The target is a bacterial 8-oxo-dGTP diphosphatase.

Target sequence: MKVVKVTGAIIQNKNKFLICRRGPNEKASGYWEFPGGKLELNETLEDCMLRELKEELCIDGVLHSLYDNYSFKAKEVTYDLYFFRIKKYHGKLTKTVHDAIKWVELKDFDNYSFLPGDEPLITKLKKDDNI

Starting antibody Fv, numbered sequentially along each chain: VH: QVQLQESGPGLVAPSQSLSITCTVSGFSLTKYDVNWVRQPPGKGLEWLGMIDVDGDTDYNSALKSRLSISKDNSKSQVFLKMNSLHTDDTARYYCAREQLGGLAYWGQGTTVTVSS VL: DIVLTQSPASLSASVGETVTITCRASGNVGFNLAWYQQKQGKSPQLLVYYVSNLLDGVPSRFSGSGSGTQYSLKINSLQPDDFGSYYCQHHDDTITFGGGTKLEIK

Computed backbone of the complex, before any changes:
């Protein structure tokens, strides 16, 4: 069984969250996700999260906390998912690999098709009275 | 090499102010938060406060009225000031760099004794 | 404000024993719990972050676990180098430490 560690970012402005649509040349093209990526060799989870924010969105993020961690099994791979709350960021949001980015309220998330691996996070966010 | 080193006054009289300097090397204060922690002799760890990459601060609510944290990014220095000292403020004072939701790098600490 | 209560406050054990130290939170702290070791006369050292992740170089006989308000640090097959004080720590906008557990050789 292959295990892959993945980070994802929860970027919030007031009641809206940043979500990103996977581009046409990506697996699961057209699905929405929280931005992030796979942990690389000799990299901490926090370094991975910050690197992915720089690579995918051209921003320098400041982490707040680990919001959720769970496993998601797809075919022969188990993804160990780590979702970080982003305290703030510097720079202009600029998509590099995604074909869309949007600020969306949780109540409107049903209008978007998310990666299955992100659905448990969305369920937790919708139930969280302190978010 | 990530390093933090505290420098403080050693002995201070009650009611006076404490000033401690944390000098860092091997990283930029524009990229990492720095925290202050103290430990009275024979007792546990007490978080005092922090200063983030932008210079925003948070403090231990019980001590907030007496604490001030500032920094000078160009000198790689973080400053702790505590006013109105009591003998209960006798402790070893540490600065530490935050990473991984914890304090991954610590200075050696400096002992401050508050006594007449 | 979250309060962390560690137990036991003090523990005597022999080399080769397995011990468990607990940390109870006054409210849900989720995944943002860490463990430190402090040897006599030394600065604290981070051992475990995000509940169960060992810092590089920490022996695998250490393990962290827990969720919600109840967390544990387990040390299998104690070695002489493991004696000292242990602290749990919660992180959100601020940092809170537990009161500590002193682990002494029997």
């Amino acid at each position: 069984m292959k295990v892959v560690k993945v980070t994802g970012a929860i970027i919030q402005n007031k009641n809206k969250f940043l979500i990103c649509r996977r581009g046409p040349n990506e697996k699961a093209s057209g699905y929405w996700e929280f931005p992030g990526g796979k942990l690389e060799l000799n990299e901490t989870l926090e370094d991975c999260m910050l690197r992915e924010l720089k690579e995918e969105l051209c921003i320098d993020g400041v982490l707040h906390s680990l919001y959720d961690n769970y496993s998601f099994k797809a075919k022969e791979v188990t993804y160990d998912l780590y979702f970080f709350r982003i305290k703030k960021y510097h720079g202009k949001l600029t998509k590099t690999v995604h074909d869309a980015i949007k600020w969306v309220e949780l109540k409107d998330f049903d209008n978007y098709s998310f990666l299955p691996g992100d659905e448990p996070l969305i369920t937790k966010l919708k139930k969280d009275d302190n978010i | 090499q990530v390093q933090l080193q505290e420098s403080g006054p050693g002995l201070v009289a009650p009611s006076q102010s404490l000033s401690i300097t944390c000098t860092v090397s091997g990283f930029s204060l524009t990229k990492y938060d720095v925290n202050w922690v103290r430990q009275p002799p024979g007792k546990g760890l007490e978080w005092l406060g922090m200063i983030d990459v932008d210079g925003d601060t948070d403090y231990n609510s019980a001590l907030k009225s007496r604490l001030s944290i500032s920094k000078d990014n160009s000198k790689s220095q973080v400053f702790l000031k505590m006013n109105s000292l009591h003998t209960d403020d006798t402790a070893r004072y540490y600065c530490a760099r935050e990473q991984l939701g914890g304090l991954a790098y610590w200075g050696q600490g400096t002992t401050v004794t508050v006594s007449s | 404000d979250i309060v962390l209560t560690q137990s036991p406050a003090s523990l005597s054990a022999s080399v080769g024993e397995t011990v468990t130290i607990t940390c109870r939170a006054s409210g849900n702290v989720g995944f943002n719990l860490a463990w430190y070791q402090q040897k006599q006369g030394k600065s604290p050292q981070l051992l475990v972050y995000y509940v169960s992740n060992l810092l590089d170089g920490v022996p695998s006989r250490f393990s962290g676990s827990g969720s919600g308000t109840q967390y544990s640090l387990k040390i299998n097959s104690l070695q002489p180098d493991d004696f000292g004080s242990y602290y749990c720590q919660h992180h959100d906008d601020t940092i809170t430490f537990g009161g500590g557990t002193k682990l002494e050789i029997k």

All structures and effects on binding described here were computed, and none has been checked by experiment.

The first candidate combined heavy-chain D52->G and L100->F with light-chain N32->W and Y50->L. In the heavy chain, D52 formed salt bridges with target K87 and K88, and L100 lay against target T44 and E46. In the light chain, N32 hydrogen-bonded to the target L66 backbone, while Y50 bonded to target E46 and touched L66 and F84. The candidate ranked far worse than the starting baseline and could not be placed reliably on the target. Removing several polar anchors at once probably contributed.

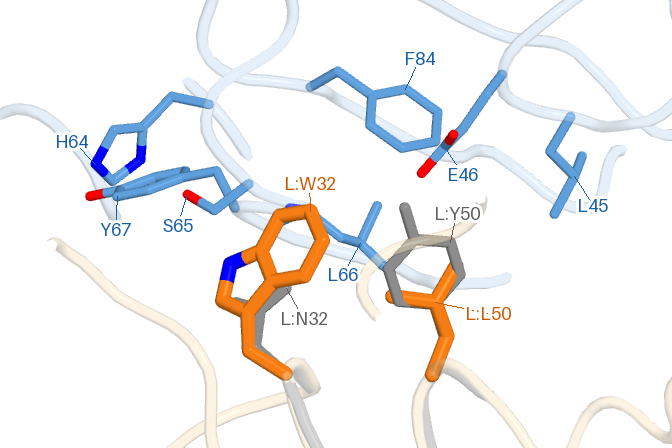
Light-chain N32->W and Y50->L overlaid on the earlier pose, with old side chains gray, new ones orange, and target residues including E46, L66 and F84 blue. Throughout, dashed lines are the polar contacts of just the one model drawn; a bond that most other predictions lack is treated as absent in the text.

Next came light-chain F31->E and D93->E. F31 rested against target L66, D68 and N69, and D93 hydrogen-bonded to target H64. The calculation strongly disfavored the pair. E93 kept the bond, but E31 brought a negative charge close to target D68, making repulsion a likely cause. Heavy-chain L100 also lost its packing against target E46.

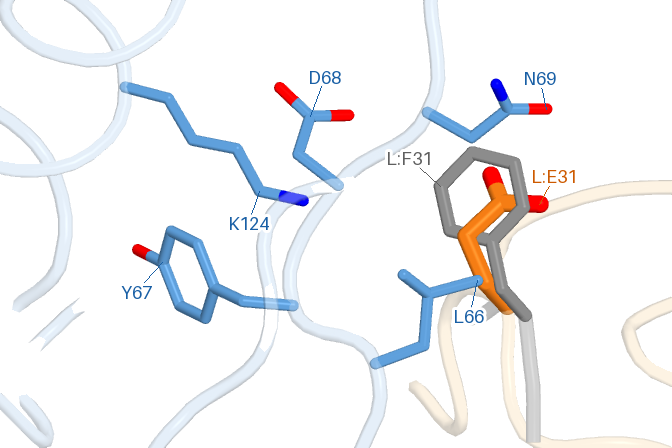
Light-chain F31->E beside target L66, D68 and N69.

Heavy-chain D54->N altered a residue that formed a salt bridge with target K88 and a hydrogen bond with H90. This single edit was predicted to be highly deleterious, and no dependable binding geometry emerged. Asparagine has nearly the shape of aspartate but no charge, so it presumably gave up the salt bridge without adding anything in return.

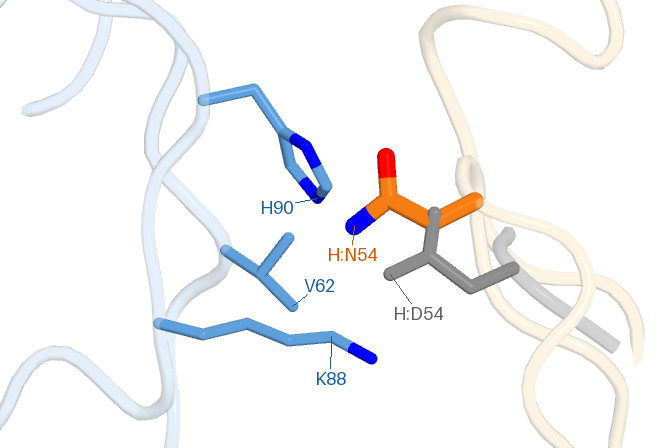
Heavy-chain D54->N near target V62, K88 and H90.

Heavy-chain L100->Y was paired with light-chain D93->P, replacing the leucine against target T44 and E46 and the aspartate bonded to target H64. This candidate ranked better and became the baseline. Y100 kept the T44 contact and a backbone hydrogen bond to E46, while P93 lay against H64. Proline may have stiffened its loop in a useful shape, although the two contributions could not be separated.

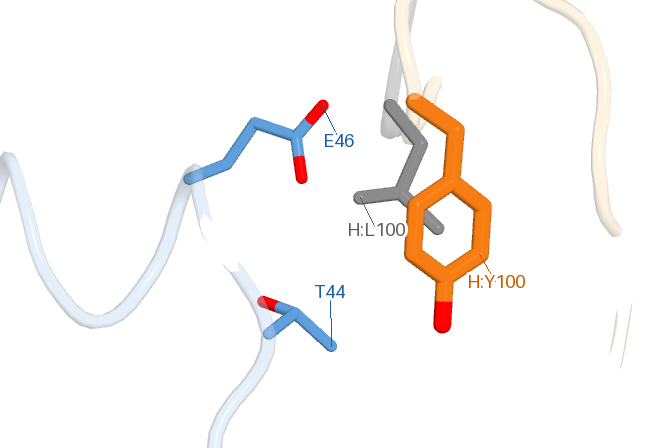
Heavy-chain L100->Y with target T44 and E46.

Another candidate joined heavy-chain G101->N to light-chain N32->D. G101 only grazed target E46, whereas N32 bonded to the target L66 backbone. The edits were expected to reduce affinity sharply, and the modeled complex was unreliable. Aspartate cannot donate a hydrogen bond as asparagine can, and the glycine site may have lacked room for a side chain.

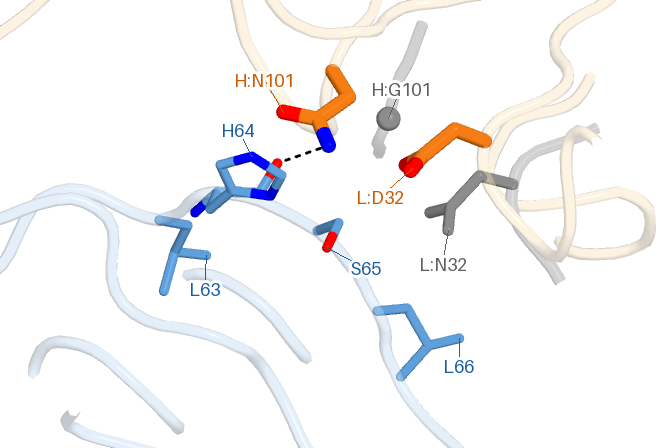
Light-chain N32->D and heavy-chain G101->N with target L63 through L66.

Heavy-chain D52->E, V53->P and Q99->R were tried together. D52 paired with target K87 and K88, while V53 brushed target V62 and Q99 brushed target T44 and D47. The set ranked worse. E52 kept both salt bridges, P53 made no lasting contact, R99 leaned on T44, and heavy-chain D58 gained a salt bridge to K87. These contacts did not explain the decline.

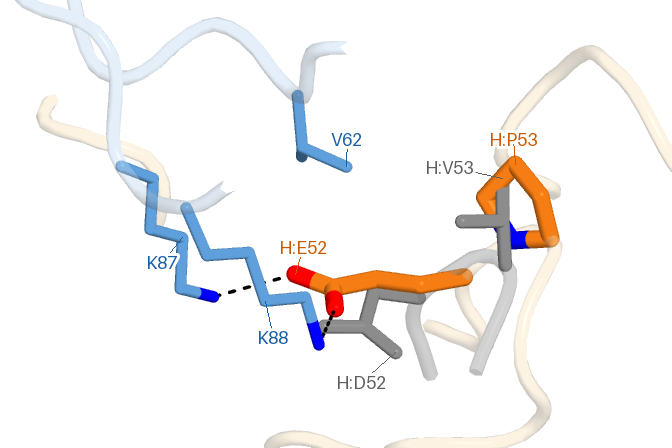
Heavy-chain D52->E and V53->P near target V62, K87 and K88.

The next candidate carried heavy-chain Q99->D with light-chain F31->L and H91->R. Q99 had only marginal contact with target T44 and D47, as did H91 with target H64 and S65, while F31 covered target L66, D68 and N69. The calculation favored the combination, and all three edits entered the baseline. D99 hydrogen-bonded to T44, R91 bonded to the H64 backbone, and L31 kept the phenylalanine's partners. The new bonds may have outweighed two apparent costs: D99 sat near the acidic target E46 and D47, and heavy-chain Y100 lost its backbone bond to E46.

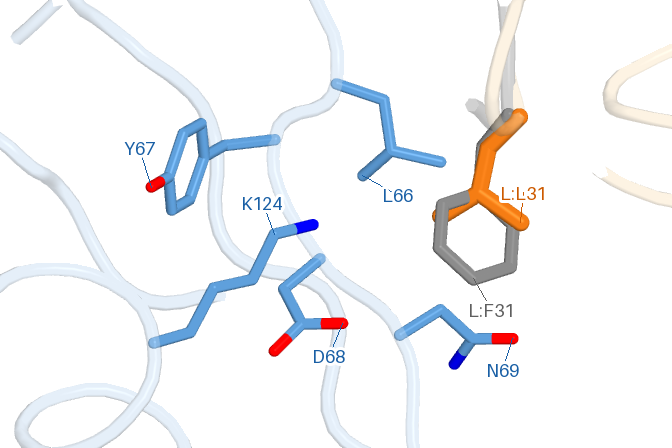
Light-chain F31->L beside target L66, D68 and N69.

Light-chain P93->T replaced the proline resting on target H64. It ranked far worse. Threonine scarcely reached H64, and light-chain N32 lost its packing against target L66, suggesting that the proline ring both supplied contact and helped position nearby residues.

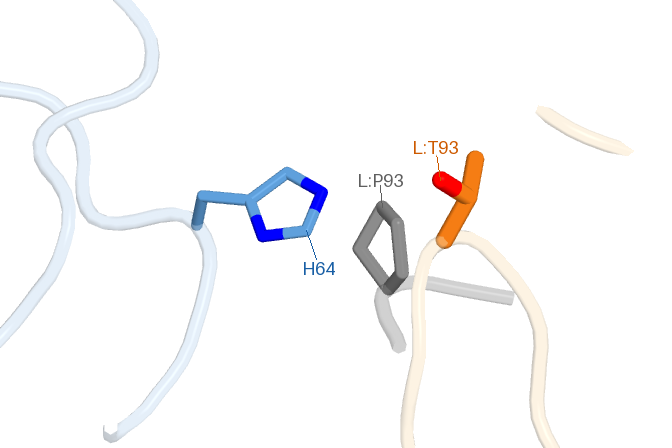
Light-chain P93->T next to target H64.

Light-chain N32->G removed a side chain that lay against target L66 and bonded to its backbone. The edit was predicted to be strongly deleterious. Glycine made no persistent contact with the target. With nothing else edited, this was direct evidence that the model depended on the asparagine, probably for both its bond and its close fit.

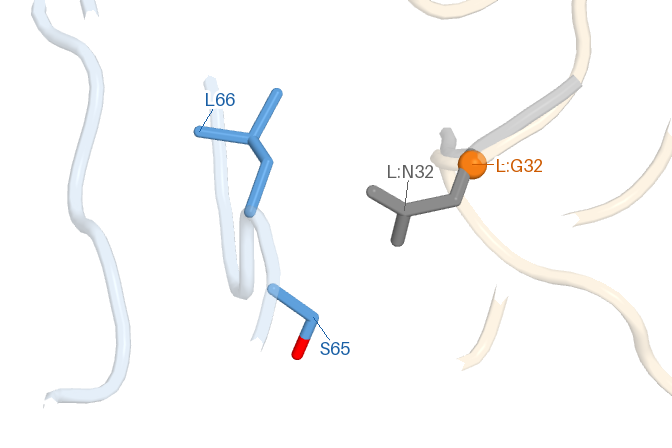
Light-chain N32->G with target S65 and L66.

Heavy-chain D54->E was combined with the heavy-chain reversion Y100->L. D54 engaged target K88 and H90, and Y100 touched target T44. The calculation heavily disfavored the candidate and gave no trustworthy placement. Leucine had been tolerated in the starting design, which cast suspicion on the extra length of E54 without proving it responsible.

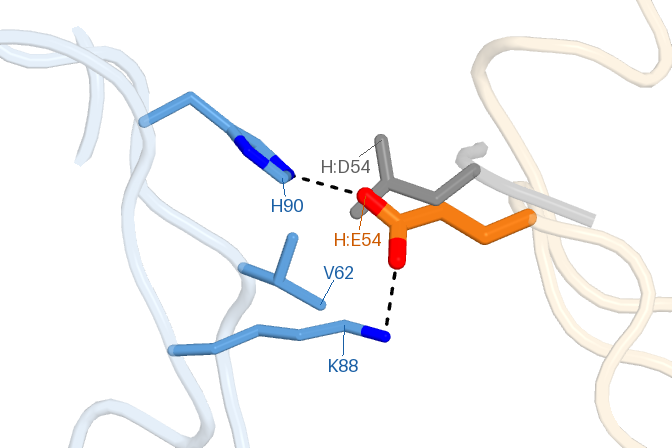
Heavy-chain D54->E near target V62, K88 and H90.

Heavy-chain D52->E was then tried alone, at the aspartate bridging target K87 and K88. It was expected to enhance affinity and joined the baseline. E52 retained both salt bridges and added packing against K87. Elsewhere in the heavy chain, Y32 gained a hydrogen bond to target D47 and D58 a salt bridge to K87, while D54 lost its packing against K88. The longer acid probably reached the lysines more comfortably, so the earlier decline may have reflected its companion edits or the different baseline.

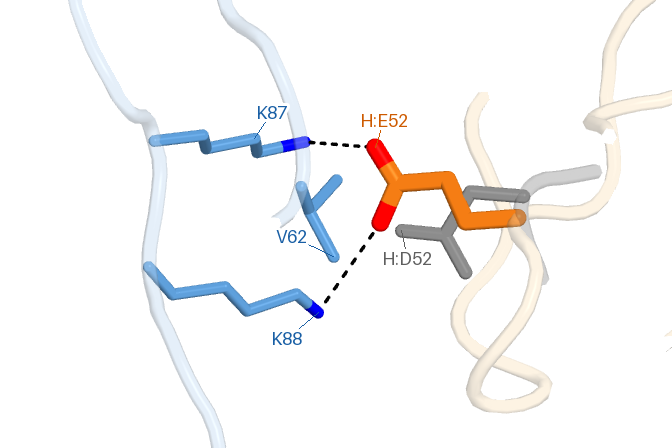
Heavy-chain D52->E with target V62, K87 and K88.

A further candidate brought together heavy-chain V53->P, D54->Y and D58->E and light-chain D92->E. V53 skimmed target V62, D54 engaged target K88 and H90, D58 paired with target K87, and D92 hardly met target H64. The set was predicted to be beneficial and became the baseline. Y54 gave up the K88 salt bridge but hydrogen-bonded to target D60 and lay against D60 and H90. E58 kept its salt bridge, E92 settled against target H64 and S65, and P53 had no stable contact. Light-chain R91 added a bond to the target L63 backbone, light-chain P93 reached K87, and heavy-chain Y32 packed against target D47. Tyrosine plausibly repaid the lost charge with new contacts, as asparagine had not, though no single edit could be credited.

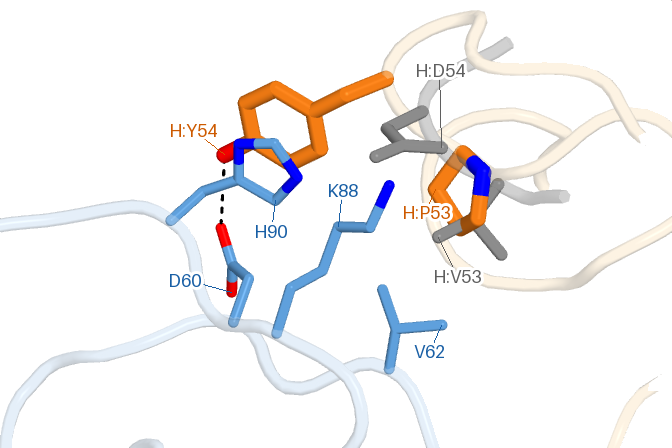
Heavy-chain D54->Y and V53->P with target D60, V62, K88 and H90.

Light-chain N32->W and P93->W replaced the asparagine bonded to target L66 and the proline touching target H64 and K87. The candidate ranked far worse, with no credible bound arrangement. Two bulky indole rings probably could not fit where compact residues had sat.

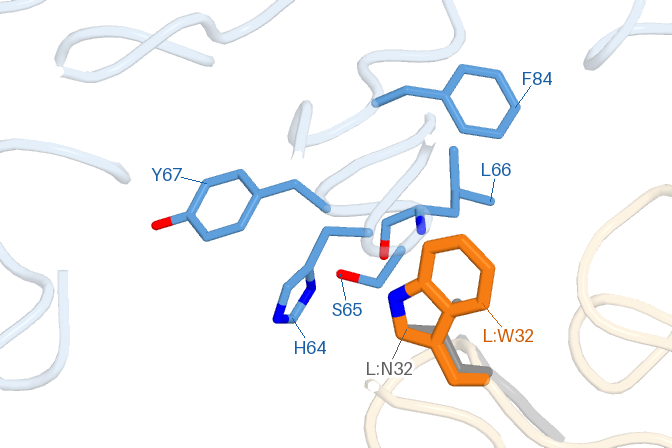
Light-chain N32->W overlaid on the earlier pose, near target H64, S65, L66 and F84.

Light-chain R91->F exchanged the arginine that bonded to the backbone of target L63 and H64. It was expected to reduce affinity greatly, and the antibody's position became uncertain. A phenyl ring has no hydrogen-bond donors, which likely left those backbone groups without a partner.

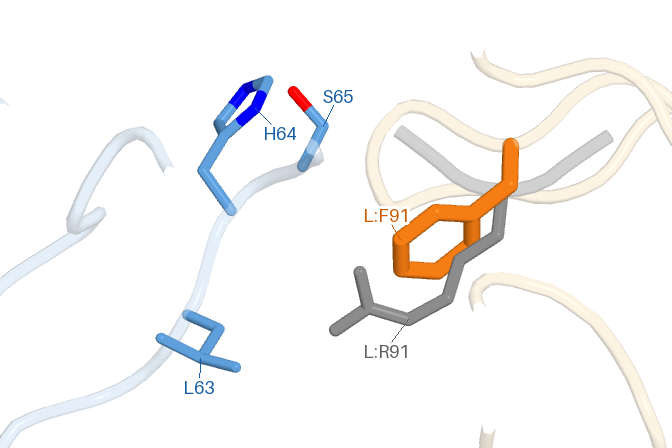
Light-chain R91->F beside target L63, H64 and S65.

Heavy-chain E52->Q and Y54->H were tested with light-chain N32->M and R91->H. E52 contacted target V62, K87 and K88, Y54 met target D60 and H90, and the light-chain pair bonded to the target backbone at L63, H64 and L66. The calculation strongly disfavored this candidate and could not settle on a complex. Losing a charge along with several hydrogen bonds was a plausible cause.

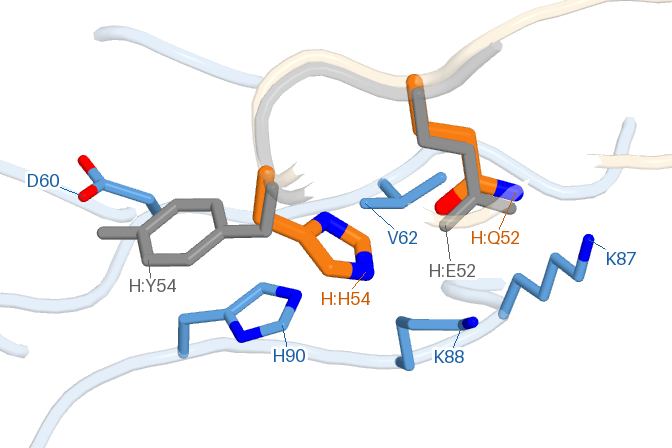
Heavy-chain Y54->H and E52->Q overlaid on the earlier pose, with target D60, K87, K88 and H90.

Light-chain L31->Y was paired with light-chain Y50->N. L31 touched target L66, D68 and N69, while Y50 bonded to target E46 and lay against E46, L66 and F84. The pair was predicted to be highly deleterious, and its binding mode was unresolved. Asparagine was probably too short to replace the ring at position 50, although crowding at position 31 could also have contributed.

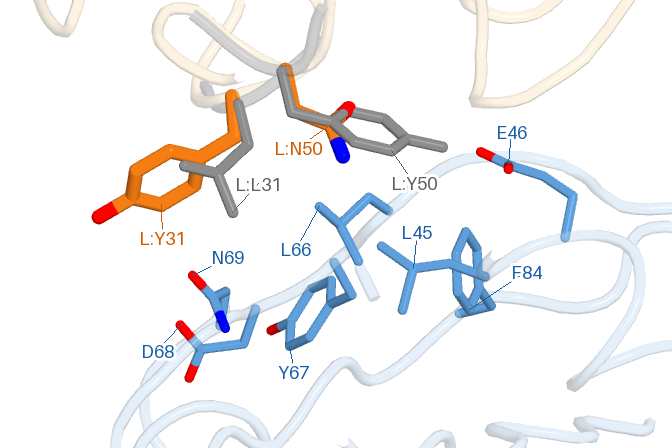
Light-chain L31->Y and Y50->N overlaid on the earlier pose, near target E46, L66, D68 and F84.

The best design overall carried heavy-chain D52->E, V53->P, D54->Y, D58->E, Q99->D and L100->Y, with light-chain F31->L, H91->R, D92->E and D93->P. It ranked far better than the start, and its interface was predicted with confidence.

Final sequence: VH: QVQLQESGPGLVAPSQSLSITCTVSGFSLTKYDVNWVRQPPGKGLEWLGMIEPYGDTEYNSALKSRLSISKDNSKSQVFLKMNSLHTDDTARYYCAREDYGGLAYWGQGTTVTVSS VL: DIVLTQSPASLSASVGETVTITCRASGNVGLNLAWYQQKQGKSPQLLVYYVSNLLDGVPSRFSGSGSGTQYSLKINSLQPDDFGSYYCQHREPTITFGGGTKLEIK

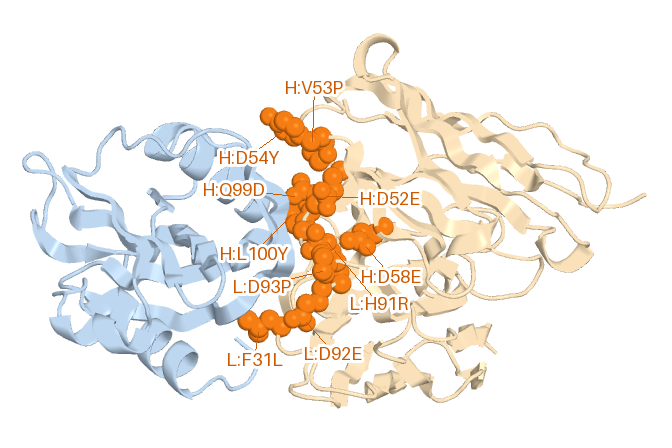
The final complex, with the target pale blue, the antibody pale orange, and side chains that differ from the start as orange spheres.

Against this target, the predictions favored acidic side chains at heavy-chain 52, 56 and 58 around target K87 and K88, with glutamate preferred at 52 when tested alone. Heavy-chain 54 suited either an aspartate paired with K88 or a tyrosine reaching target D60 and H90. Heavy-chain Y32, D99, Y100 and G101 covered target T44, E46 and D47, partly through backbone hydrogen bonds.

In the light chain, the predictions favored hydrogen-bond donors facing the target backbone from L63 to L66, namely N32 and R91, along with a compact proline at 93 against target H64. Single edits supported all three. Evidence from combined edits pointed to a hydrophobic residue such as leucine at light-chain 31 and to keeping light-chain Y50 against target E46, L66 and F84. The calculations argued against placing an acid beside target D68, putting bulky rings at light-chain 32, 91 or 93, and removing a salt bridge or hydrogen bond without gaining a contact in its place.